# Shaping a minibinder for a winged helix-turn-helix regulator

The surface in question is mostly helical, with a short stretch of loop, and mixes aliphatic, aromatic and polar side chains. It belongs to a winged helix-turn-helix transcriptional regulator from Cytophagales, the target of an 84-residue minibinder. All structures and binding changes here are computed, not measured.

Target sequence: MVGQTATRFSACLLFSANALARATTAIGDAAFSRFGLSYSHAYLLSEVAVMPGATPSYLSQQLYLTPSTVTRLIEKLEQKGLVTRRPDGKNTLVYATEAGQALVPAITDAWQQNWDTFKGLLGDEEALKLTERVFKAADALSGKP

Starting binder: SKLFDKLSLKQRIALFFLVMKMAGIIIGKGSEEEKELGQRFLEAYREEDREEMIKVLEELYDVISPKDETLGRKIKKVLEMVKQ

Co-folded model of the target and the binder:
């Protein structure tokens, strides 16, 4: 570990949060790369698998993503044959296909391994504390309803 | 909401992974009866309906444990966490 600060920006919340986001994303994307998925695609597929018929609006809220981002993630998963969309009046309902559902156990294993990696690098207690504090901060700063 | 209010963050994370793994196996590879029970469980989990979760997990355990001891043990572990 770096003993003293390696950068003068380490005390800046904006800088540090983005450095953390890039580091965790790199680890997460590596964990899901064997499925041909980014972590965002893996999270979306997993949510649809547990909430058949989820709307893009629901997915946007659950994943803390913009509607346009969710739409692009759904399109990519549909292109891969992992989800399908069905119209229902004004709504679009998203379902995991048989192929998408079949990936969920392996994706969950990758999620568990990713969490184990964070624990190994940060220590068990620190990983838990950081997760709680980061999400509370993100929630407070986002202004979510 | 009541169930998750009783669990520590560590317990909620553990429950989440166990539920996702269990549901994925059941829905991906189960019989039609098992898939229906799996979907019923996931609805109860989303609704945080503790009593329905317990009922469905007991049904799942009865159907699955005779033929898949490993998955049966996962179901039992989830059941114990929900009953806390």
């Amino acid at each position: 570990m770096v003993g003293q600060t390696a950068t003068r920006f380490s005390a800046c919340l904006l800088f540090s949060a983005n450095a953390l986001a890039r580091a965790t994303t790199a680890i997460g994307d590596a964990a899901f790369s064997r499925f041909g998925l980014s972590y965002s695609h893996a999270y979306l597929l997993s949510e649809v698998a547990v909430m058949p018929g989820a709307t893009p609006s629901y997915l946007s809220q659950q994943l803390y993503l913009t509607p346009s981002t969710v739409t692009r993630l759904i399109e990519k998963l549909e292109q891969k044959g992992l989800v399908t969309r069905r119209p229902d009046g004004k709504n679009t309902l998203v379902y995991a296909t048989e192929a998408g559902q079949a990936l969920v156990p392996a994706i969950t294993d990758a999620w568990q391994q990713n969490w184990d990696t964070f624990k190994g690098l940060l220590g068990d207690e620190e990983a838990l504390k950081l997760t709680e504090r980061v999400f509370k901060a993100a929630d407070a700063l986002s202004g979510k309803p | 909401s009541k169930l998750f209010d009783k669990l520590s963050l560590k317990q909620r994370i553990a429950l989440f992974f166990l539920v996702m793994k269990m549901a994925g196996i059941i829905i991906g590879k189960g019989s039609e009866e098992e898939k229906e029970l799996g979907q019923r469980f996931l609805e109860a989990y989303r609704e945080e309906d503790r009593e329905e979760m317990i009922k469905v997990l007991e049904e799942l355990y009865d159907v699955i444990s005779p033929k898949d001891e490993t998955l049966g043990r996962k179901i039992k572990k989830v059941l114990e966490m929900v009953k806390q």

Each candidate is made from the working design, the best so far, and compared with it.

## 1. What does p.Phe17Tyr + p.Ile27Val + p.Gly38Ala do?

Binder Phe17 and Ile27 lie in helix 2 and Gly38 in helix 3. Their contacts are unknown because the starting design has no reliable placement on the target. Predicted affinity falls. The candidate cannot be placed either, so contacts offer no explanation.

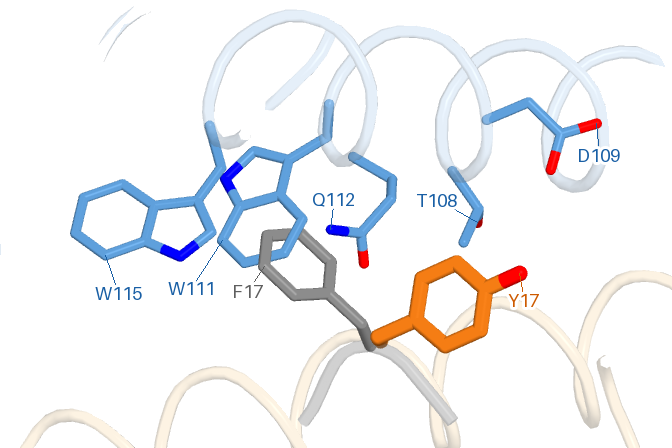
Replacement p.Phe17Tyr, old side chain gray and new orange, with target Thr108, Trp111 and Gln112 in blue. Each close-up shows one of several predicted models, with close polar atoms joined by dashes; the text follows the consensus of the predictions, so the two can differ.

## 2. How does p.Leu7Lys + p.Leu9Arg fare?

Positive charges replace the binder's loop residue Leu7 and helix 2 residue Leu9, neither with known contacts. The pair is predicted to impair binding. Placement remains uncertain, as does the cause.

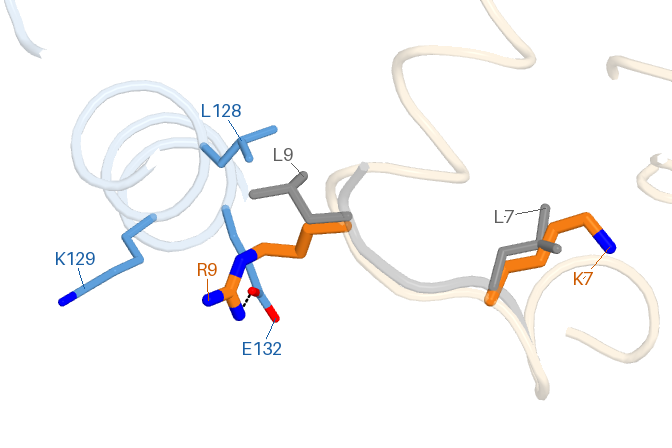
Replacements p.Leu7Lys + p.Leu9Arg with target Leu128, Lys129 and Glu132, the old binder overlaid on the new pose.

## 3. What follows from p.Leu9Met + p.Phe16Gln + p.Ile27Val?

All three positions lie in binder helix 2, still without defined partners. Predicted affinity rises, and this becomes the working design. The binder now has a credible position: its Met9 rests against target Thr131 and Glu132, its Gln16 grazes Trp111, and its Val27 meets Gln101. These side chains may fit the partly polar surface better, but none earns individual credit.

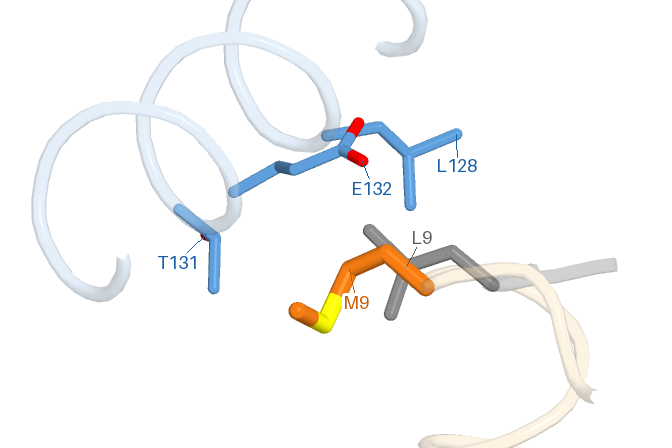
Replacement p.Leu9Met with target Leu128, Thr131 and Glu132.

## 4. What happens with p.Val19Leu + p.Ile26Thr?

In helix 2, binder Val19 sits against target Val50, while Ile26 has no steady partner. The replacements are predicted to boost binding and are kept. Leu19 retains Val50, and Thr26 brushes target Gln101. Binder Ala23 gains target Ala49 and Val50, and binder Val27 gains Ala102, although binder Met20 leaves target Ser46. The helix may be settling more snugly.

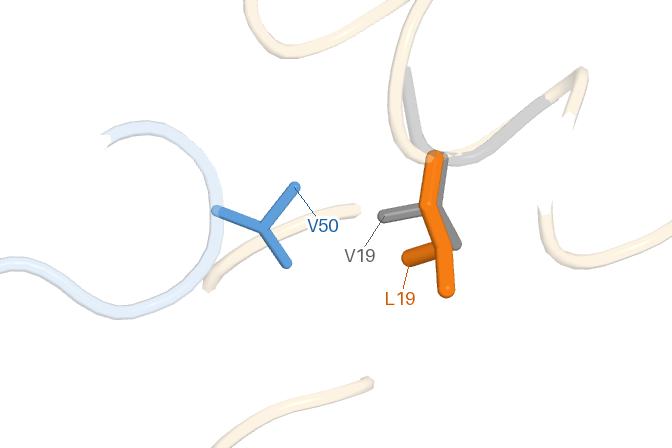
Replacement p.Val19Leu with target Val50.

## 5. What comes of p.Gly24Gln + p.Gly38Met + p.Arg46Lys?

Binder Gly24 skims target Val104 and Pro105, and Gly38 has no stable contact. From helix 3, binder Arg46 hydrogen-bonds to the target's Val50 backbone and lies against Met51 and Pro52. Predicted affinity falls sharply. No reliable pose remains, perhaps because glutamine crowds a close approach or lysine cannot reproduce arginine's bonding geometry.

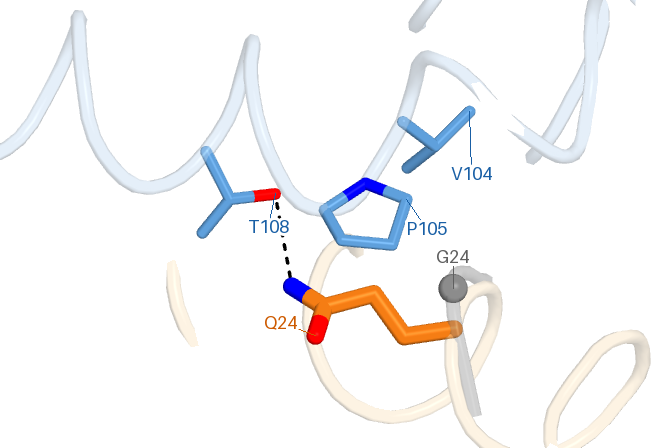
Replacement p.Gly24Gln with target Val104, Pro105 and Thr108.

## 6. How does p.Arg12Lys + p.Ala23Ile + p.Thr26Ser compare?

Binder Ala23 nestles against target Ala49 and Val50, while Arg12 and Thr26 only graze target Phe135 and Gln101, respectively. This set is predicted to diminish binding. Ile23 adds target Val104, but the glancing contacts disappear. Binder Met20 trades target Ile107 for Ser46, and binder Val27 loses Ala102, suggesting that the added bulk shifts the helix.

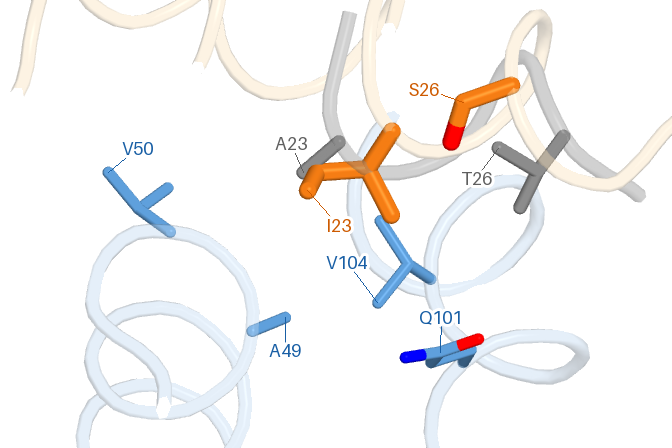
Replacements p.Ala23Ile + p.Thr26Ser with target Ala49, Val50, Gln101 and Val104.

## 7. What is the effect of p.Ile13Ala + p.Ala23Thr?

Binder Ile13 leans on target Trp111 and Trp115, and binder Ala23 on Ala49 and Val50. Predicted affinity falls steeply, and the pose becomes uncertain. Alanine probably gives the tryptophans too little cover, and branched threonine may also fit poorly.

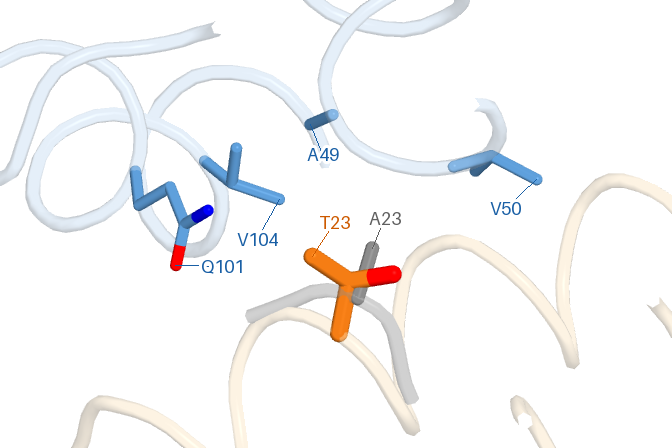
Replacement p.Ala23Thr with target Ala49, Val50, Gln101 and Val104.

## 8. Where does p.Ile13Val + p.Phe17His lead?

Binder Ile13 touches those tryptophans, and Phe17, a helical turn away, covers target Thr108, Trp111 and Gln112. The pair is predicted to impair binding severely. With no dependable pose, one can only infer that a shorter chain and a more polar ring bury this aromatic patch less well.

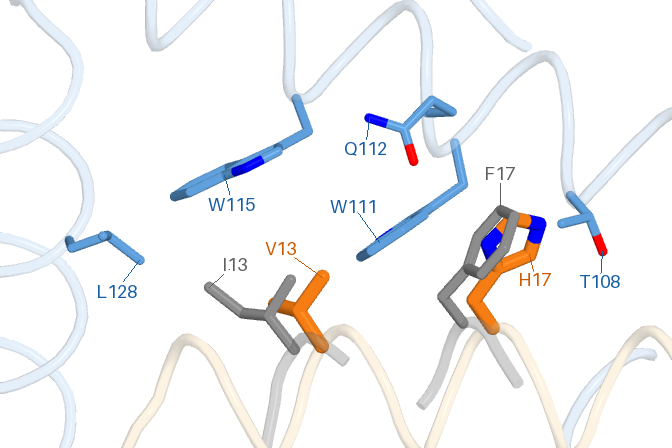
Replacements p.Ile13Val + p.Phe17His with target Thr108, Trp111, Gln112 and Trp115.

## 9. What about p.Ile13Met + p.Phe17Met?

The same binder residues over the target's tryptophans now become methionine. Predicted affinity is essentially unchanged, and the working design stays. Met13 keeps target Trp115, and Met17 keeps Trp111 and Gln112, though binder Met20 loses Ile107 and binder Ala23 loses Val50. Long, flexible hydrophobic chains appear to be adequate substitutes here.

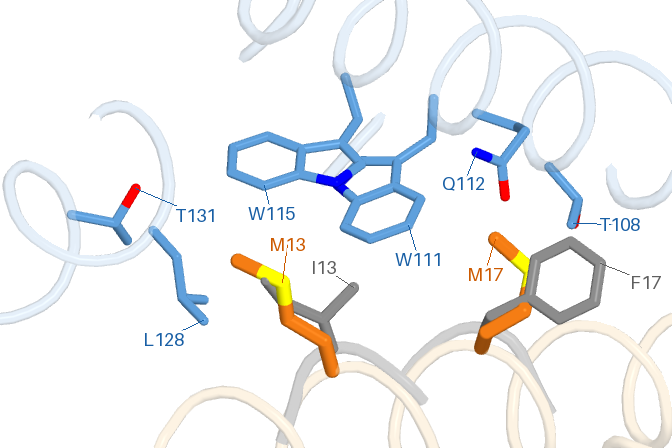
Replacements p.Ile13Met + p.Phe17Met with target Trp111, Gln112 and Trp115.

## 10. What does p.Lys10Glu + p.Ala23Ser do?

Binder Lys10 lightly touches target Leu128, and Ala23 sits on target Ala49 and Val50. The pair is predicted to improve binding and is carried forward. Glu10 still grazes Leu128, while Ser23 keeps alanine's partners and adds a backbone hydrogen bond with target Gln101. Binder Met20 gains one with Thr108, though binder Ile13 and Lys21 lose their packing against Trp111 and Thr108, respectively. The new bonds may outweigh those losses, but the charge reversal could also contribute.

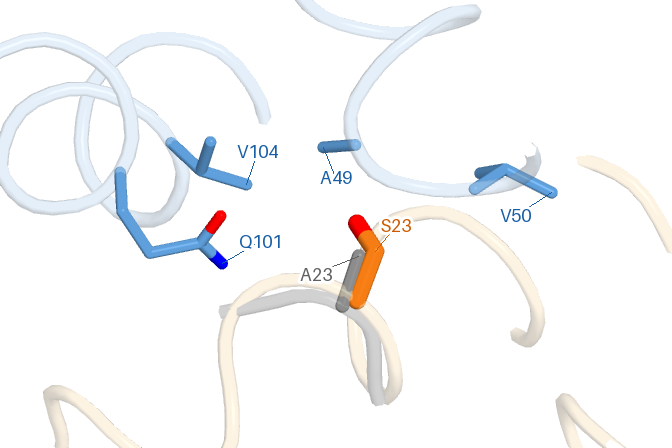
Replacement p.Ala23Ser with target Ala49, Val50 and Gln101.

## 11. How does p.Gln16Met + p.Ser23Phe + p.Val27Leu fare?

Binder Gln16 rests on target Trp111, Ser23 engages Ala49, Val50 and Gln101, and Val27 covers Gln101, Ala102 and Pro105. Predicted affinity falls a long way. Phe23 reaches target Val104 but gives up Val50 and the hydrogen bond, Met16 lacks a steady partner, and Leu27 loses Ala102. Binder Met20 also loses its bond to Thr108, so the larger residues may displace the helix.

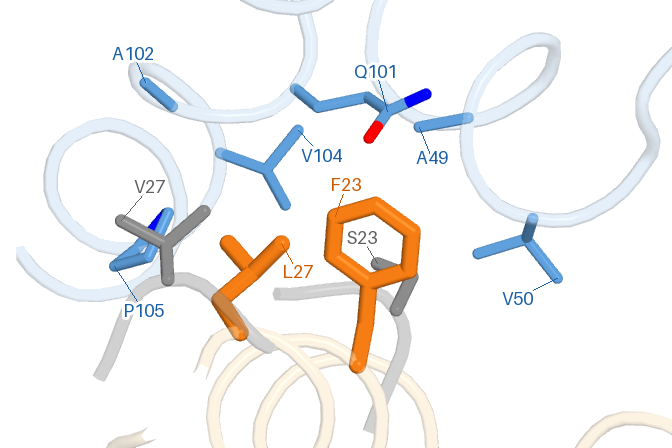
Replacements p.Ser23Phe + p.Val27Leu with target Ala49, Gln101, Val104 and Pro105.

## 12. What happens with p.Met20Ile + p.Leu42Gln + p.Arg46Gln?

Binder Met20 contacts target Ile107, Thr108 and Trp111, Arg46 holds target Val50 through Pro52, and Leu42 in helix 3 has no regular target partner. The set is predicted to diminish binding greatly, and no trustworthy pose emerges. Losing the reach of methionine or arginine could be responsible, as could a disturbed binder fold.

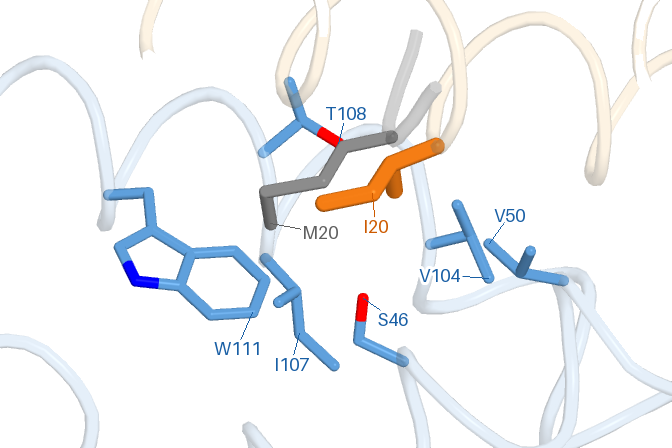
Replacement p.Met20Ile with target Ile107, Thr108 and Trp111.

## 13. What follows from p.Arg12Met + p.Leu19Phe + p.Thr26Ile?

Binder Leu19 presses on target Val50, Thr26 skims target Gln101, and Arg12 now lacks a lasting contact. Predicted affinity falls heavily. The binder cannot be placed reliably; phenylalanine may be too bulky beside Val50, but its effect is not isolated.

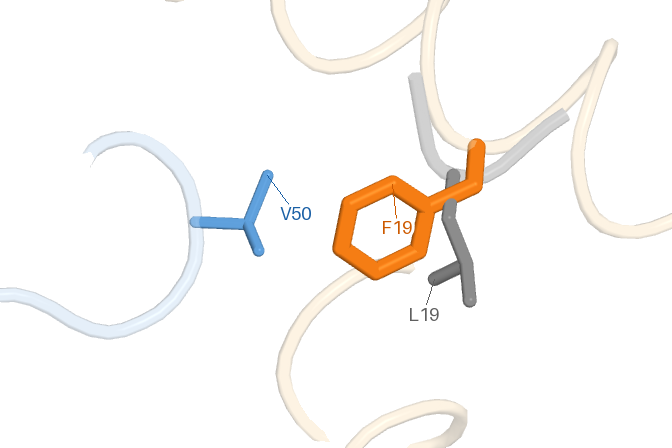
Replacement p.Leu19Phe with target Val50.

## 14. How does p.Gln11Glu + p.Lys29Asp + p.Tyr45Phe compare?

Binder Tyr45 in helix 3 touches target Val50, whereas Gln11 in helix 2 and Lys29 in a loop have no consistent partners. Predicted affinity rises, and all three replacements are kept. None of the new residues contacts the target steadily, though binder Glu10 settles onto Leu128 and binder Met20 leaves Ile107. The contacts do not clearly explain the gain.

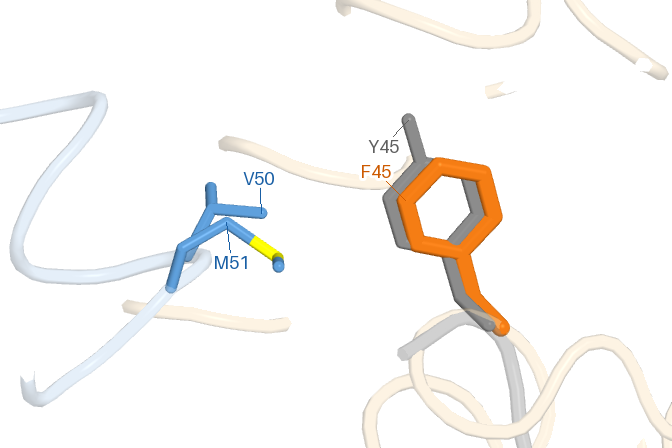
Replacement p.Tyr45Phe with target Val50 and Met51.

## 15. What comes of p.Ser23Glu + p.Gly24Ser?

Binder Ser23 engages target Ala49, Val50 and Gln101, while Gly24 just reaches target Gln101, Val104 and Pro105. The pair is predicted to impair binding greatly. No convincing pose remains, plausibly because this close approach leaves little room for extra bulk or charge.

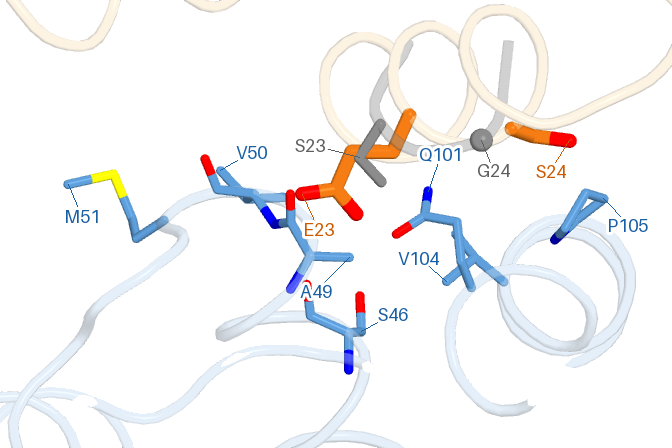
Replacements p.Ser23Glu + p.Gly24Ser overlaid on the earlier pose, with target Ala49, Val50, Gln101 and Val104.

## 16. Where does p.Met9Lys + p.Ser23His lead?

Binder Met9 lies across target Leu128, Thr131 and Glu132, and Ser23 bridges target Ala49, Val50 and Gln101. Predicted affinity falls sharply, with the placement left in doubt. Histidine may crowd its site, and lysine may sacrifice hydrophobic packing.

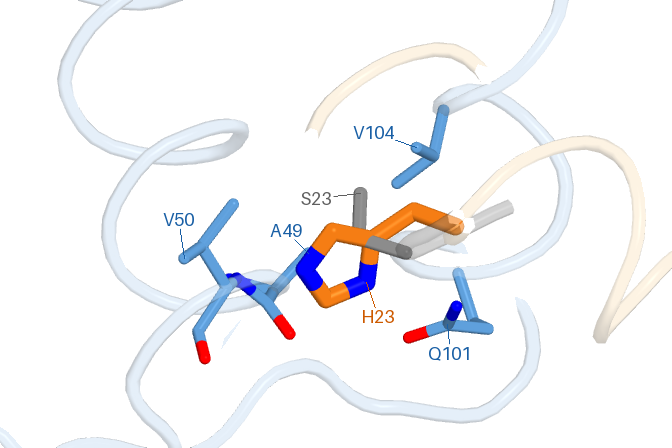
Replacement p.Ser23His overlaid on the earlier pose, with target Ala49, Val50 and Gln101.

## 17. What is the effect of p.Phe45Tyr + p.Arg46Ile?

Binder Phe45 has no steady partner, while Arg46 bonds to the target's Val50 backbone and covers Met51 and Pro52. The pair is predicted to diminish binding severely. Ile46 keeps only Met51, Tyr45 does not regain Val50, and binder Met20 loses its Thr108 bond. Since earlier working designs tolerate tyrosine, the likelier cause is isoleucine, whose side chain cannot hydrogen-bond.

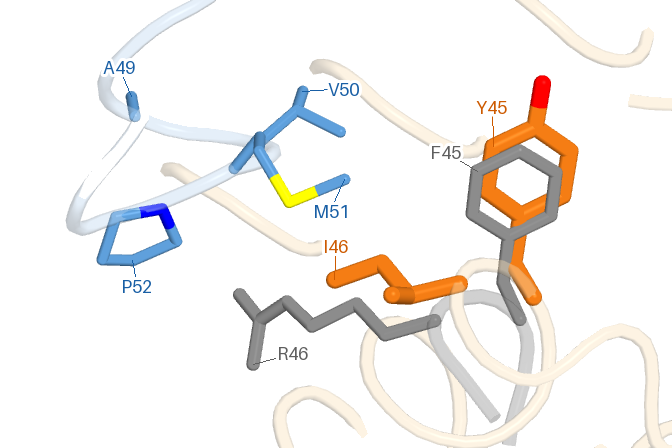
Replacements p.Phe45Tyr + p.Arg46Ile with target Val50, Met51 and Pro52.

## 18. What about p.Glu10Pro + p.Arg46His?

Binder Glu10 rests on target Leu128, and Arg46 spans target Val50 through Pro52. Predicted affinity falls steeply, and the pose is unresolved. Histidine may be too short to replace arginine, while proline could distort helix 2.

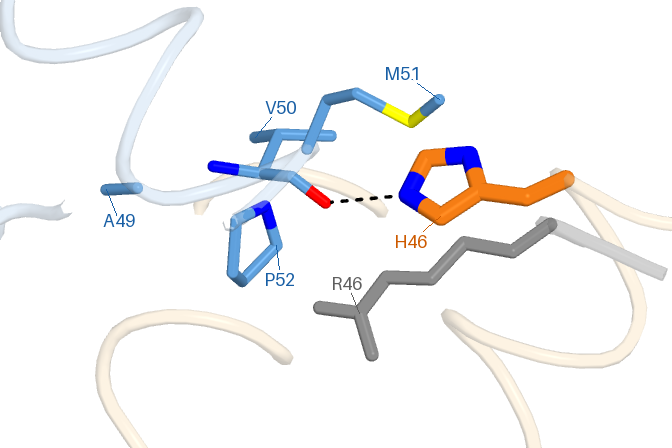
Replacement p.Arg46His with target Val50, Met51 and Pro52.

## Which design comes out best?

Candidate 14 does, with predicted affinity far above the start and a confidently modelled interface. It combines the replacements of candidates 3, 4, 10 and 14.

Final binder: SKLFDKLSMEERIALQFLLMKMSGITVGDGSEEEKELGQRFLEAFREEDREEMIKVLEELYDVISPKDETLGRKIKKVLEMVKQ

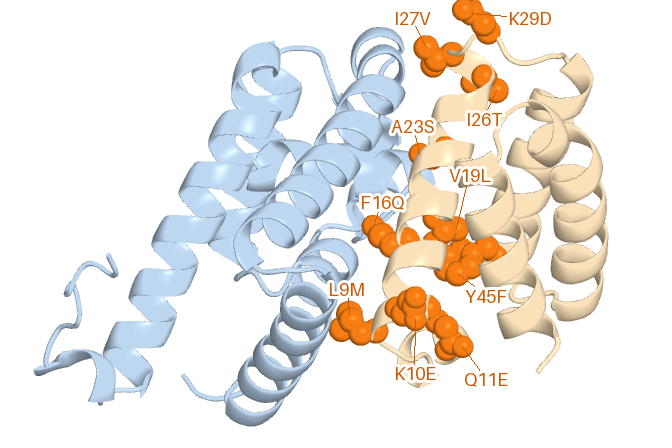
The final complex, target pale blue and binder pale orange, with side chains that differ from the start as orange spheres.

## What does this target want from a binder?

The predictions favor a largely hydrophobic face on binder helix 2. Its Met9 and Glu10 meet target Leu128, and its Ile13, Gln16, Phe17 and Met20 cover the patch around Trp111. Positions 13 and 17 appear to need substantial nonpolar side chains, with paired methionines tolerated. Binder Met20 and Lys21 also engage target Thr108.

Further along, the predictions favor medium aliphatic residues at binder positions 19 and 27, against target Val50 and the Gln101 region, with small Ser23 and Gly24 between them. From helix 3, Arg46 supplies a long hydrogen-bond donor for the target's Val50 backbone.

They disfavor bulk at binder positions 23 and 24, shortening Ile13, and replacing Arg46. Every candidate combines replacements, so these preferences remain inferences from recurring patterns.